Scientist: The target is probable nicotinate-nucleotide adenylyltransferase: MQTVNQTATKVLTETVTAIPHRRVGILGGTFNPPHLGHLIMAQQVGDQLGLDEVRFMPDAQPPHVDEKKTIAVEDRANMVQEAIVDNPLFRLETAEIERGGKSYTYETMKFLKAKHPDTQYYFIIGGDMVDYLHTWYHIDELVKLVTFVGIKRTGYPTTSQYPVIWVDAPLIDISSTQIRQKISHGHSVRYLVPEAVAAYIKEHHLYEQND

The starting minibinder is: SEERLHRALFDVAEGLWKYRKSKGEADDSEFEQIKMFDSQQLIDYSFVPFNKITGLGLTYSSFLRLLAEYLQ

Here is the predicted structure of the unmutated complex.
Amino acid sequence: MQTVNQTATKVLTETVTAIPHRRVGILGGTFNPPHLGHLIMAQQVGDQLGLDEVRFMPDAQPPHVDEKKTIAVEDRANMVQEAIVDNPLFRLETAEIERGGKSYTYETMKFLKAKHPDTQYYFIIGGDMVDYLHTWYHIDELVKLVTFVGIKRTGYPTTSQYPVIWVDAPLIDISSTQIRQKISHGHSVRYLVPEAVAAYIKEHHLYEQND
Amino acid sequence: SEERLHRALFDVAEGLWKYRKSKGEADDSEFEQIKMFDSQQLIDYSFVPFNKITGLGLTYSSFLRLLAEYLQ
């Protein structure tokens, strides 16, 4: 019994020492614009899992291609930076911006894991997206590179064919599309985005045309 | 061994799950998830309900130390 306990303690200590000491959340998205829903999700996951940081990872190309209305990736990244600058838990992750083009999460996380083999990645998704994990490019390999974290939703089952850590957090029904529409109609986005993001949007005249 | 550690971590996660299930806060689908977890994921899973149930607000490092003492 004591020998087993000493062995378990030694292995746990060696696991912690040999396994990456950095535990890093990843919140992927277009962030067009970033909003309080993103921030709430990232904060709750980071706090409840005791992560060292949570990185906001903007994609390089939004799925819509509107040459006359395309928001520059630099503006999306800058708005994320404005949203997170006051929070020591949050960082900007530029991997998809630097790689350019359409990114599959598997390819991005393979790149990041190769670059930072001592880091454990926790990929944060809304609970509604967990049911679609089976459609993700190379999902069977991706689950070996990251731990998925789903936001639990009261009244919904926490089920998946893949290993998912579930976190209780307010799932706030805020969308970037609704925010863009409000701005184009001259409506306030107070308490939908951080004030610094709202200021950035106004200063750079973003979203002033109707979708 | 790594297998013995994984089994011990699984027993911890299962115990926390059983307690939560008795309170109506967990179900069998959550247990099917626990069965899929590797050792690190078992630790990550257990950390969340442990802090919720106890209210201790342990840091991750403090939880690892407590877990190591428990498994002795």

Colleague: Every structure and binding outcome here is a prediction, and nothing has been measured.

Scientist: What does Arg4→Glu do in the binder's first helix, where the arginine rests against target Val4?

Colleague: The mutant ranks about the same, so the starting design remains the current lead. Glutamate finds no lasting partner, which suggests that the contact is dispensable.

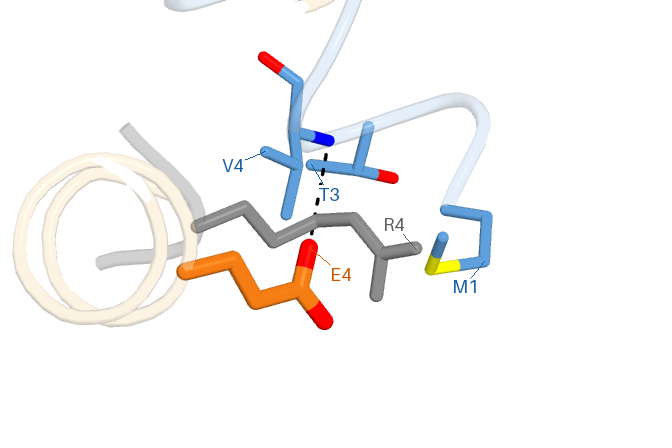
Arg4→Glu near target Met1, Thr3 and Val4, with the old side chain gray, the new one orange and target residues blue. In every panel, a dashed line is a polar contact in that particular model; only those that persist from model to model count as bonds in the text.

Scientist: And Arg4→Leu with Tyr60→Glu? Tyr60, in the fourth helix, lies against target Arg23.

Colleague: That ranks far worse. Leu4 touches target Thr7, and Glu60 gains a salt bridge to Arg23 and a hydrogen bond to target His21, but binder Gln33 loses its bond to the target's Val164 backbone. Losing the aromatic ring may outweigh the new bonds, though either mutation could be responsible.

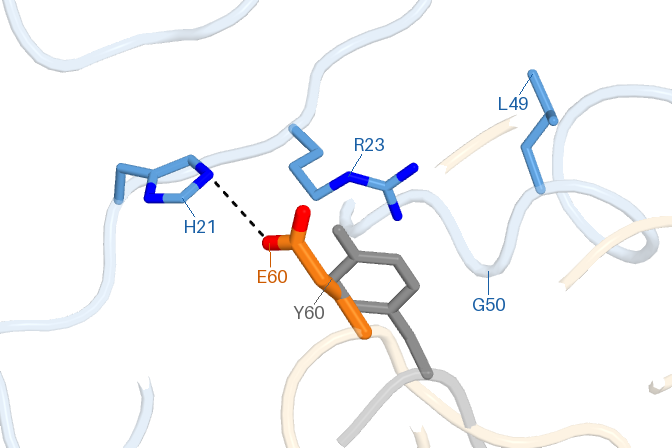
Tyr60→Glu beside target His21, Arg23, Leu49 and Gly50.

Scientist: What about Gln33→Arg with Lys52→Tyr? Gln33, in helix two, hydrogen-bonds to the target backbone at Ser160, Tyr162 and Val164. Lys52 grazes target Gln48 and Asp168.

Colleague: Predicted binding is much weaker. Arg33 reaches instead for target Thr158 and Trp166, while Tyr52 has no stable contact. A long, charged side chain may fit this loop poorly, but the two effects can't be separated.

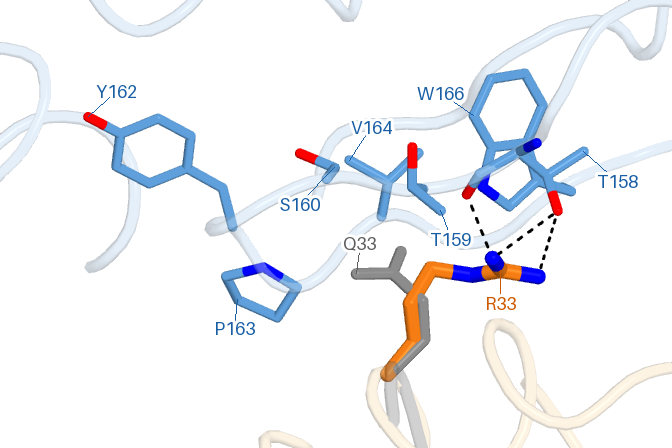
Gln33→Arg with target Thr158, Ser160, Tyr162, Val164 and Trp166.

Scientist: How about Phe37→Tyr with Ser61→Glu? Phe37 sits in a loop against target Pro163, Val164 and Ile165, and Ser61 has no regular partner.

Colleague: This mutant ranks better and becomes the current lead, carrying both mutations forward. Tyr37 keeps the ring contacts and adds a hydrogen bond to the Val164 backbone. That is a plausible cause, although Glu61, still without a partner, could contribute indirectly.

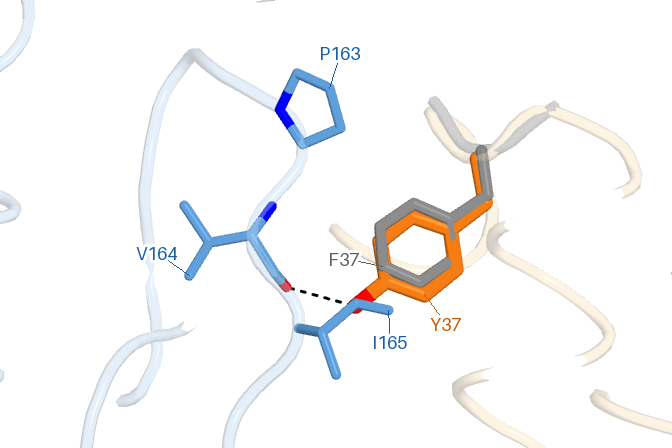
Phe37→Tyr beside target Pro163, Val164 and Ile165.

Scientist: What happens with Tyr60→Phe, at the ring touching target Arg23?

Colleague: It underperforms the current lead in silico. Phenylalanine still lies against Arg23, so the contacts don't explain the drop. The missing hydroxyl may suit these partly polar surroundings.

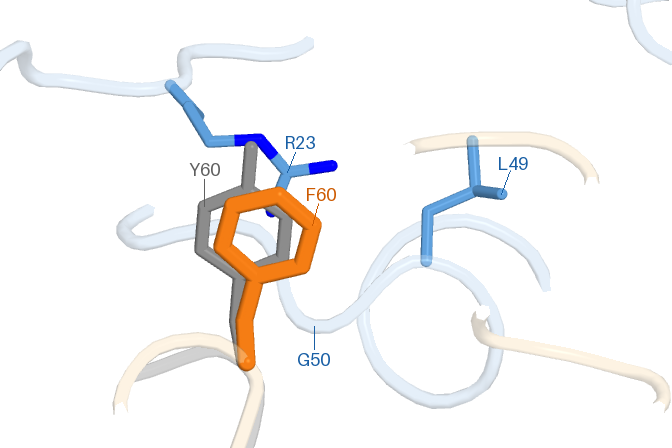
Tyr60→Phe near target Arg23, Leu49 and Gly50.

Scientist: Take Asp11→Asn with Thr59→Ser. Neither original residue keeps contact with the target.

Colleague: The pair ranks worse. The replacements don't engage the target either, and binder Leu71 gains contact with target Leu12, so the interface offers no clear explanation.

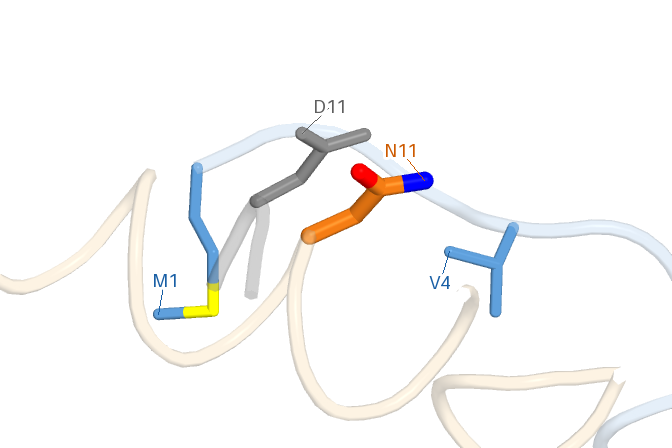
Asp11→Asn with target Met1 and Val4.

Scientist: And Gln33→Glu? In the current lead, Gln33 bonds to target Trp166 as well as the loop backbone.

Colleague: It is predicted to bind far more weakly, and its placement on the target is uncertain. Glutamate has a similar shape but cannot donate hydrogen bonds, and a charge near backbone carbonyls is probably costly.

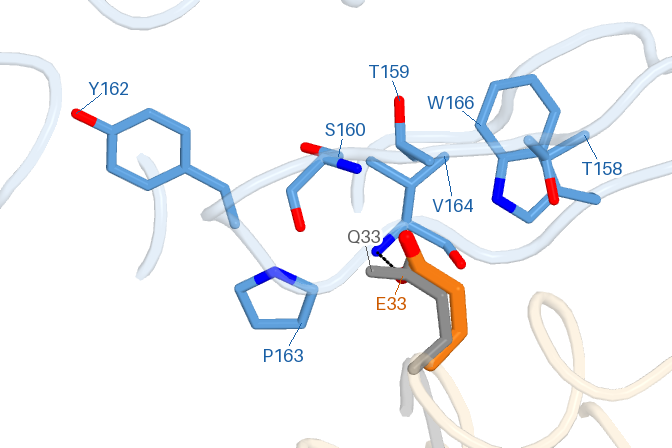
Gln33→Glu with target Ser160, Tyr162, Val164 and Trp166.

Scientist: Suppose Arg4→Glu is combined with Thr59→Ser. Arg4 now only brushes target Val4, and Thr59 has no partner.

Colleague: That mutant underperforms in silico. Neither new residue holds a target contact. Suspicion falls on Ser59, which appears in two weaker pairs, but it isn't isolated, and Glu4 alone is neutral in a different background.

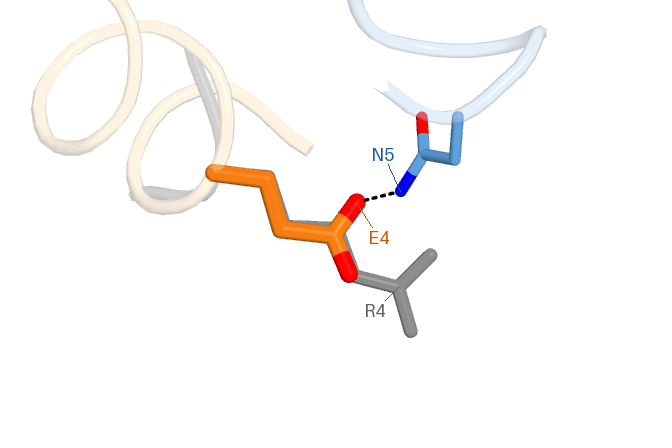
Arg4→Glu near target Asn5.

Scientist: What of Ala8→Phe with Gln72→Ser? Ala8 makes no lasting contact, while the terminal Gln72 touches target Thr9 and bonds to it through its own backbone.

Colleague: Predicted binding is weaker. Phe8 finds no partner and Ser72 only skims target Asn5 and Thr9, though binder Leu5 picks up target Leu12. A looser terminus or the added bulk could be the cause.

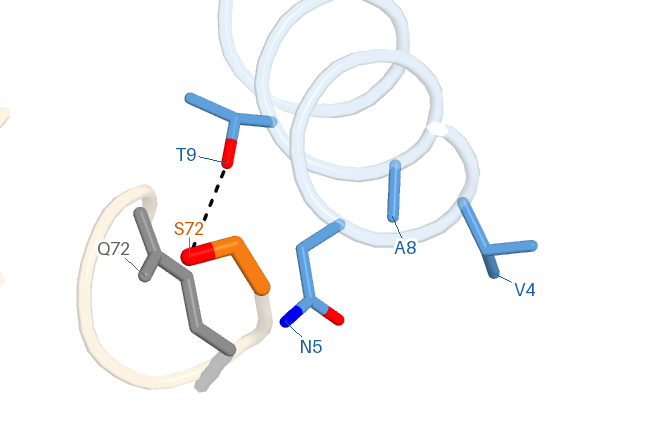
Gln72→Ser near target Val4, Asn5, Ala8 and Thr9.

Scientist: Consider Ala68→Leu with Leu71→Phe in helix four. Ala68 nestles against target Leu12, and Leu71 lightly touches Thr9 and Leu12.

Colleague: Together they rank far worse. Leu68 meets target Thr9, Leu12 and Thr13, Phe71 meets target Ala8 and Leu12, and binder Ser29 gains a bond to target Thr158. Despite the extra contacts, larger side chains may keep the helices from sitting close together.

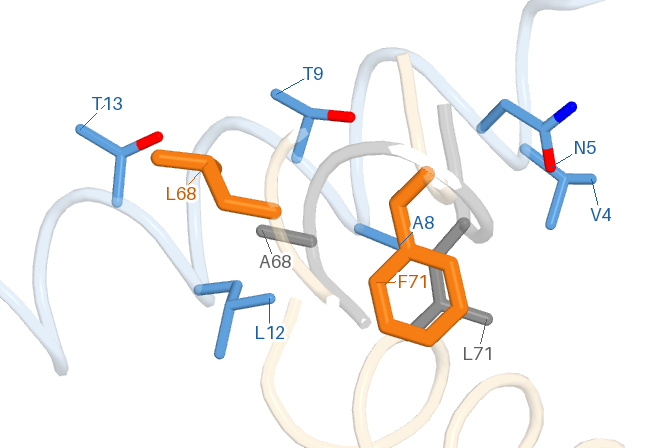
Ala68→Leu and Leu71→Phe beside target Ala8, Thr9, Leu12 and Thr13.

Scientist: And Ala68→Ile alone, at that same contact with target Leu12?

Colleague: It ranks worse. Ile68 also reaches Thr9 and Thr13, and the backbone of binder residues 71 and 72 bonds to target Asn5, but binder Asp44 loses contact with target Ile165. Bulk here seems to shift the binder, which would fit the leucine result too.

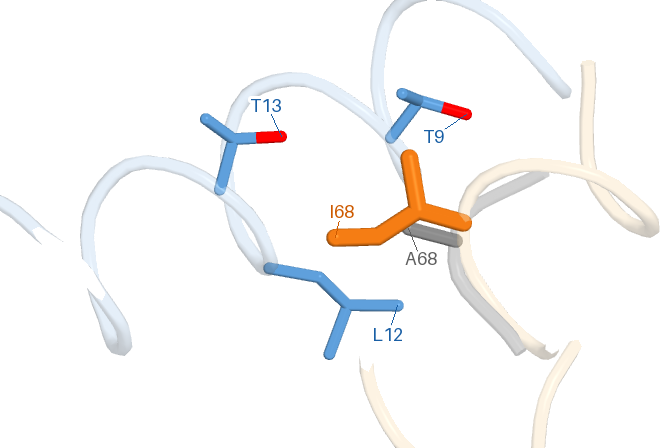
Ala68→Ile beside target Thr9, Leu12 and Thr13.

Scientist: Does Ser29→Ala matter? That helix-two serine just brushes target Thr158 and Thr159.

Colleague: The ranking is essentially unchanged, and the current lead stays. Alanine brushes the same residues, so the hydroxyl appears unnecessary. Elsewhere, binder Leu5 meets target Leu12 and binder Lys52 pairs with target Asp168, without evident benefit.

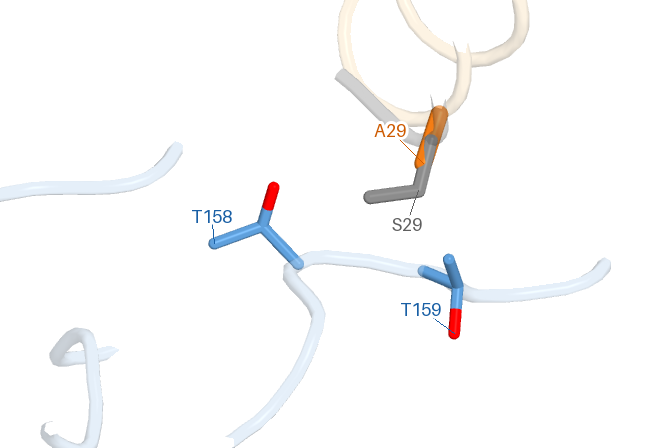
Ser29→Ala near target Thr158 and Thr159.

Scientist: What about Asp44→Met with Gln72→Asn? Asp44, in helix three, forms a salt bridge with target Arg23, hydrogen-bonds to Tyr122 and touches Ile165. Gln72 holds target Thr9.

Colleague: This one underperforms badly in silico. Met44 lies against target Leu49, Tyr122 and Ile165 but loses both polar links, and Asn72 lets go. Binder Gln40 gains a bond to target Gln120, while binder Val48 leaves target Gln48. Removing Arg23's charge partner is the likeliest cost, though it isn't isolated.

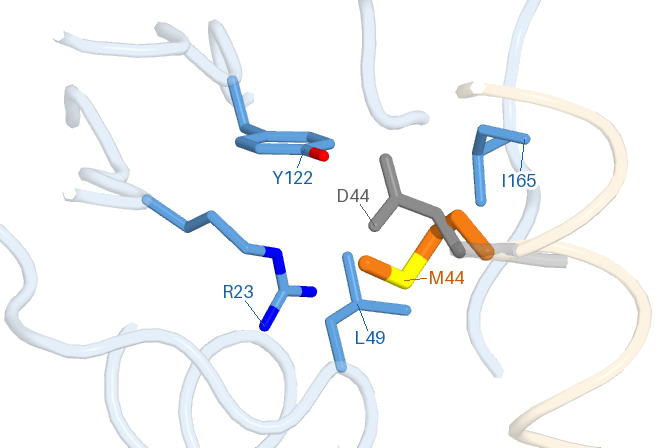
Asp44→Met among target Arg23, Leu49, Tyr122 and Ile165.

Scientist: And Pro49→Gln? The proline is in helix three, with no sustained target contact.

Colleague: The mutant is predicted to bind much more tightly and becomes the current lead. Gln49 has no target partner either, but binder Val48 moves from target Gln48 to Leu49, and binder Lys52 forms a salt bridge with target Asp168 while nearing the like-charged Lys152. Proline lacks the backbone NH that a helix uses, so replacing it probably lets this helix settle better. The salt bridge alone seems insufficient, since it also appears with Ser29→Ala.

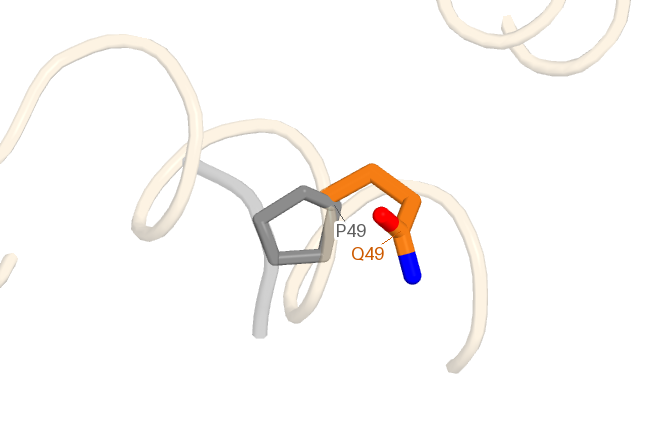
Pro49→Gln, with no target residue close enough to be drawn.

Scientist: How does Tyr60→Lys fare with Gln72→Asn? Tyr60 still touches target Arg23, and Gln72 now grazes target Val4 and Ala8.

Colleague: It ranks far below the current lead. Lys60 puts a positive charge beside Arg23, Asn72 touches target Thr9, and binder Phe47 loses target Gly50. Repulsion may contribute, but every mutant replacing Tyr60 does worse, so tyrosine's own fit probably matters. Asn72 could share the blame.

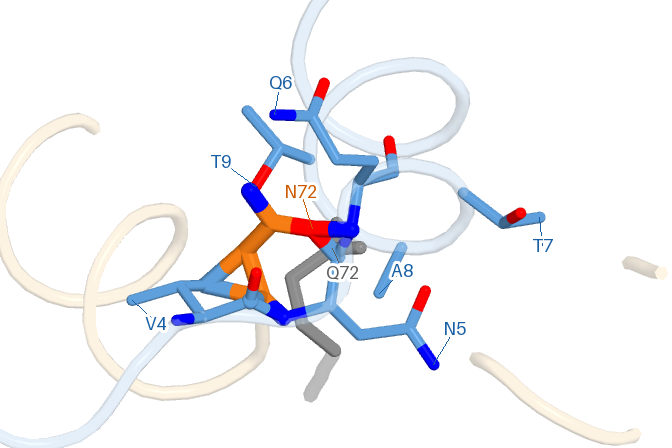
Gln72→Asn near target Val4, Ala8 and Thr9.

Scientist: What does Gln33→Ile do, given the glutamine's bonds to target Trp166 and the loop backbone?

Colleague: Predicted binding is about the same, so Gln33 stays. Isoleucine gives up those bonds and rests against target Thr159 and Ser160. Nonpolar contact apparently can substitute, at least in this background.

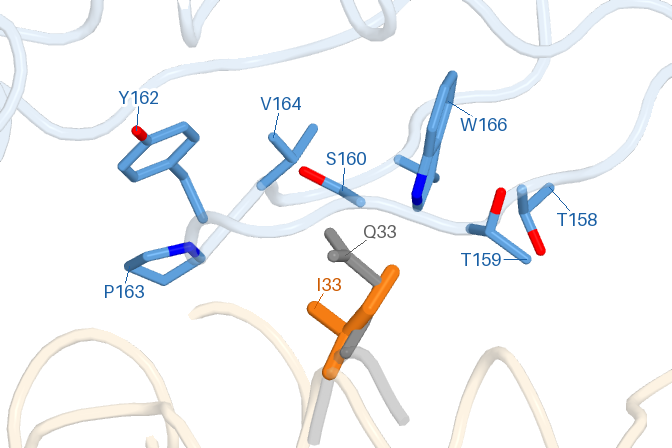
Gln33→Ile with target Thr159, Ser160, Tyr162, Val164 and Trp166.

Scientist: And Gln33→Val, replacing the same hydrogen-bonding side chain?

Colleague: It too ranks level with the current lead, which is kept. Valine touches target Ser160 and Pro163. The glutamate and arginine results may therefore reflect unwelcome charge more than lost bonds.

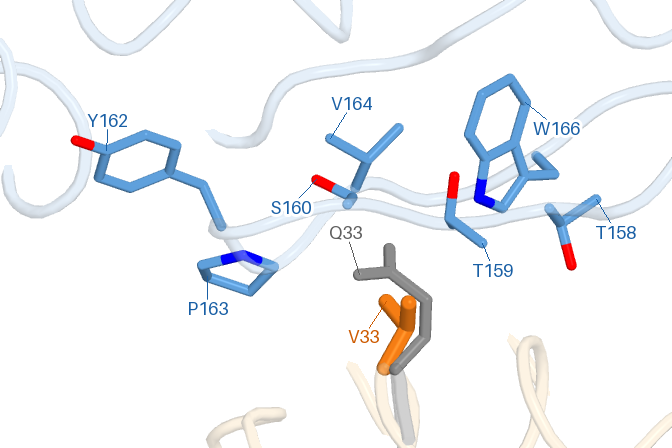
Gln33→Val with target Ser160, Tyr162, Pro163, Val164 and Trp166.

Scientist: Which design is best overall?

Colleague: The one with Phe37→Tyr, Pro49→Gln and Ser61→Glu. It ranks far better than the start, with a confidently predicted interface: SEERLHRALFDVAEGLWKYRKSKGEADDSEFEQIKMYDSQQLIDYSFVQFNKITGLGLTYESFLRLLAEYLQ

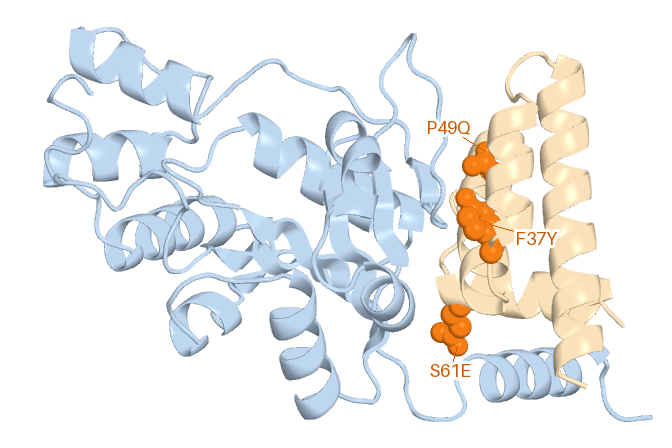
The final complex, with the target pale blue, the binder pale orange and the side chains that differ from the start as orange spheres.

Scientist: So what does this target want from a binder?

Colleague: Along the target stretch from Ser160 to Trp166, the predictions favor a neutral residue at binder position 33, either glutamine or a branched hydrophobe, and tyrosine at 37, with Met36 adding contact. Around target Arg23 they favor Asp44, which also bonds to Tyr122, and tyrosine at 60. Binder Phe47 and Val48 cover target Leu49, from a helix that does better with glutamine than proline at 49. Against target Leu12, they favor a small Ala68, supported by Leu5 and Leu67.

They argue against charge at 33, bulk at 68 and replacing Tyr60, and less certainly against a nonpolar residue at 44 or serine at 59.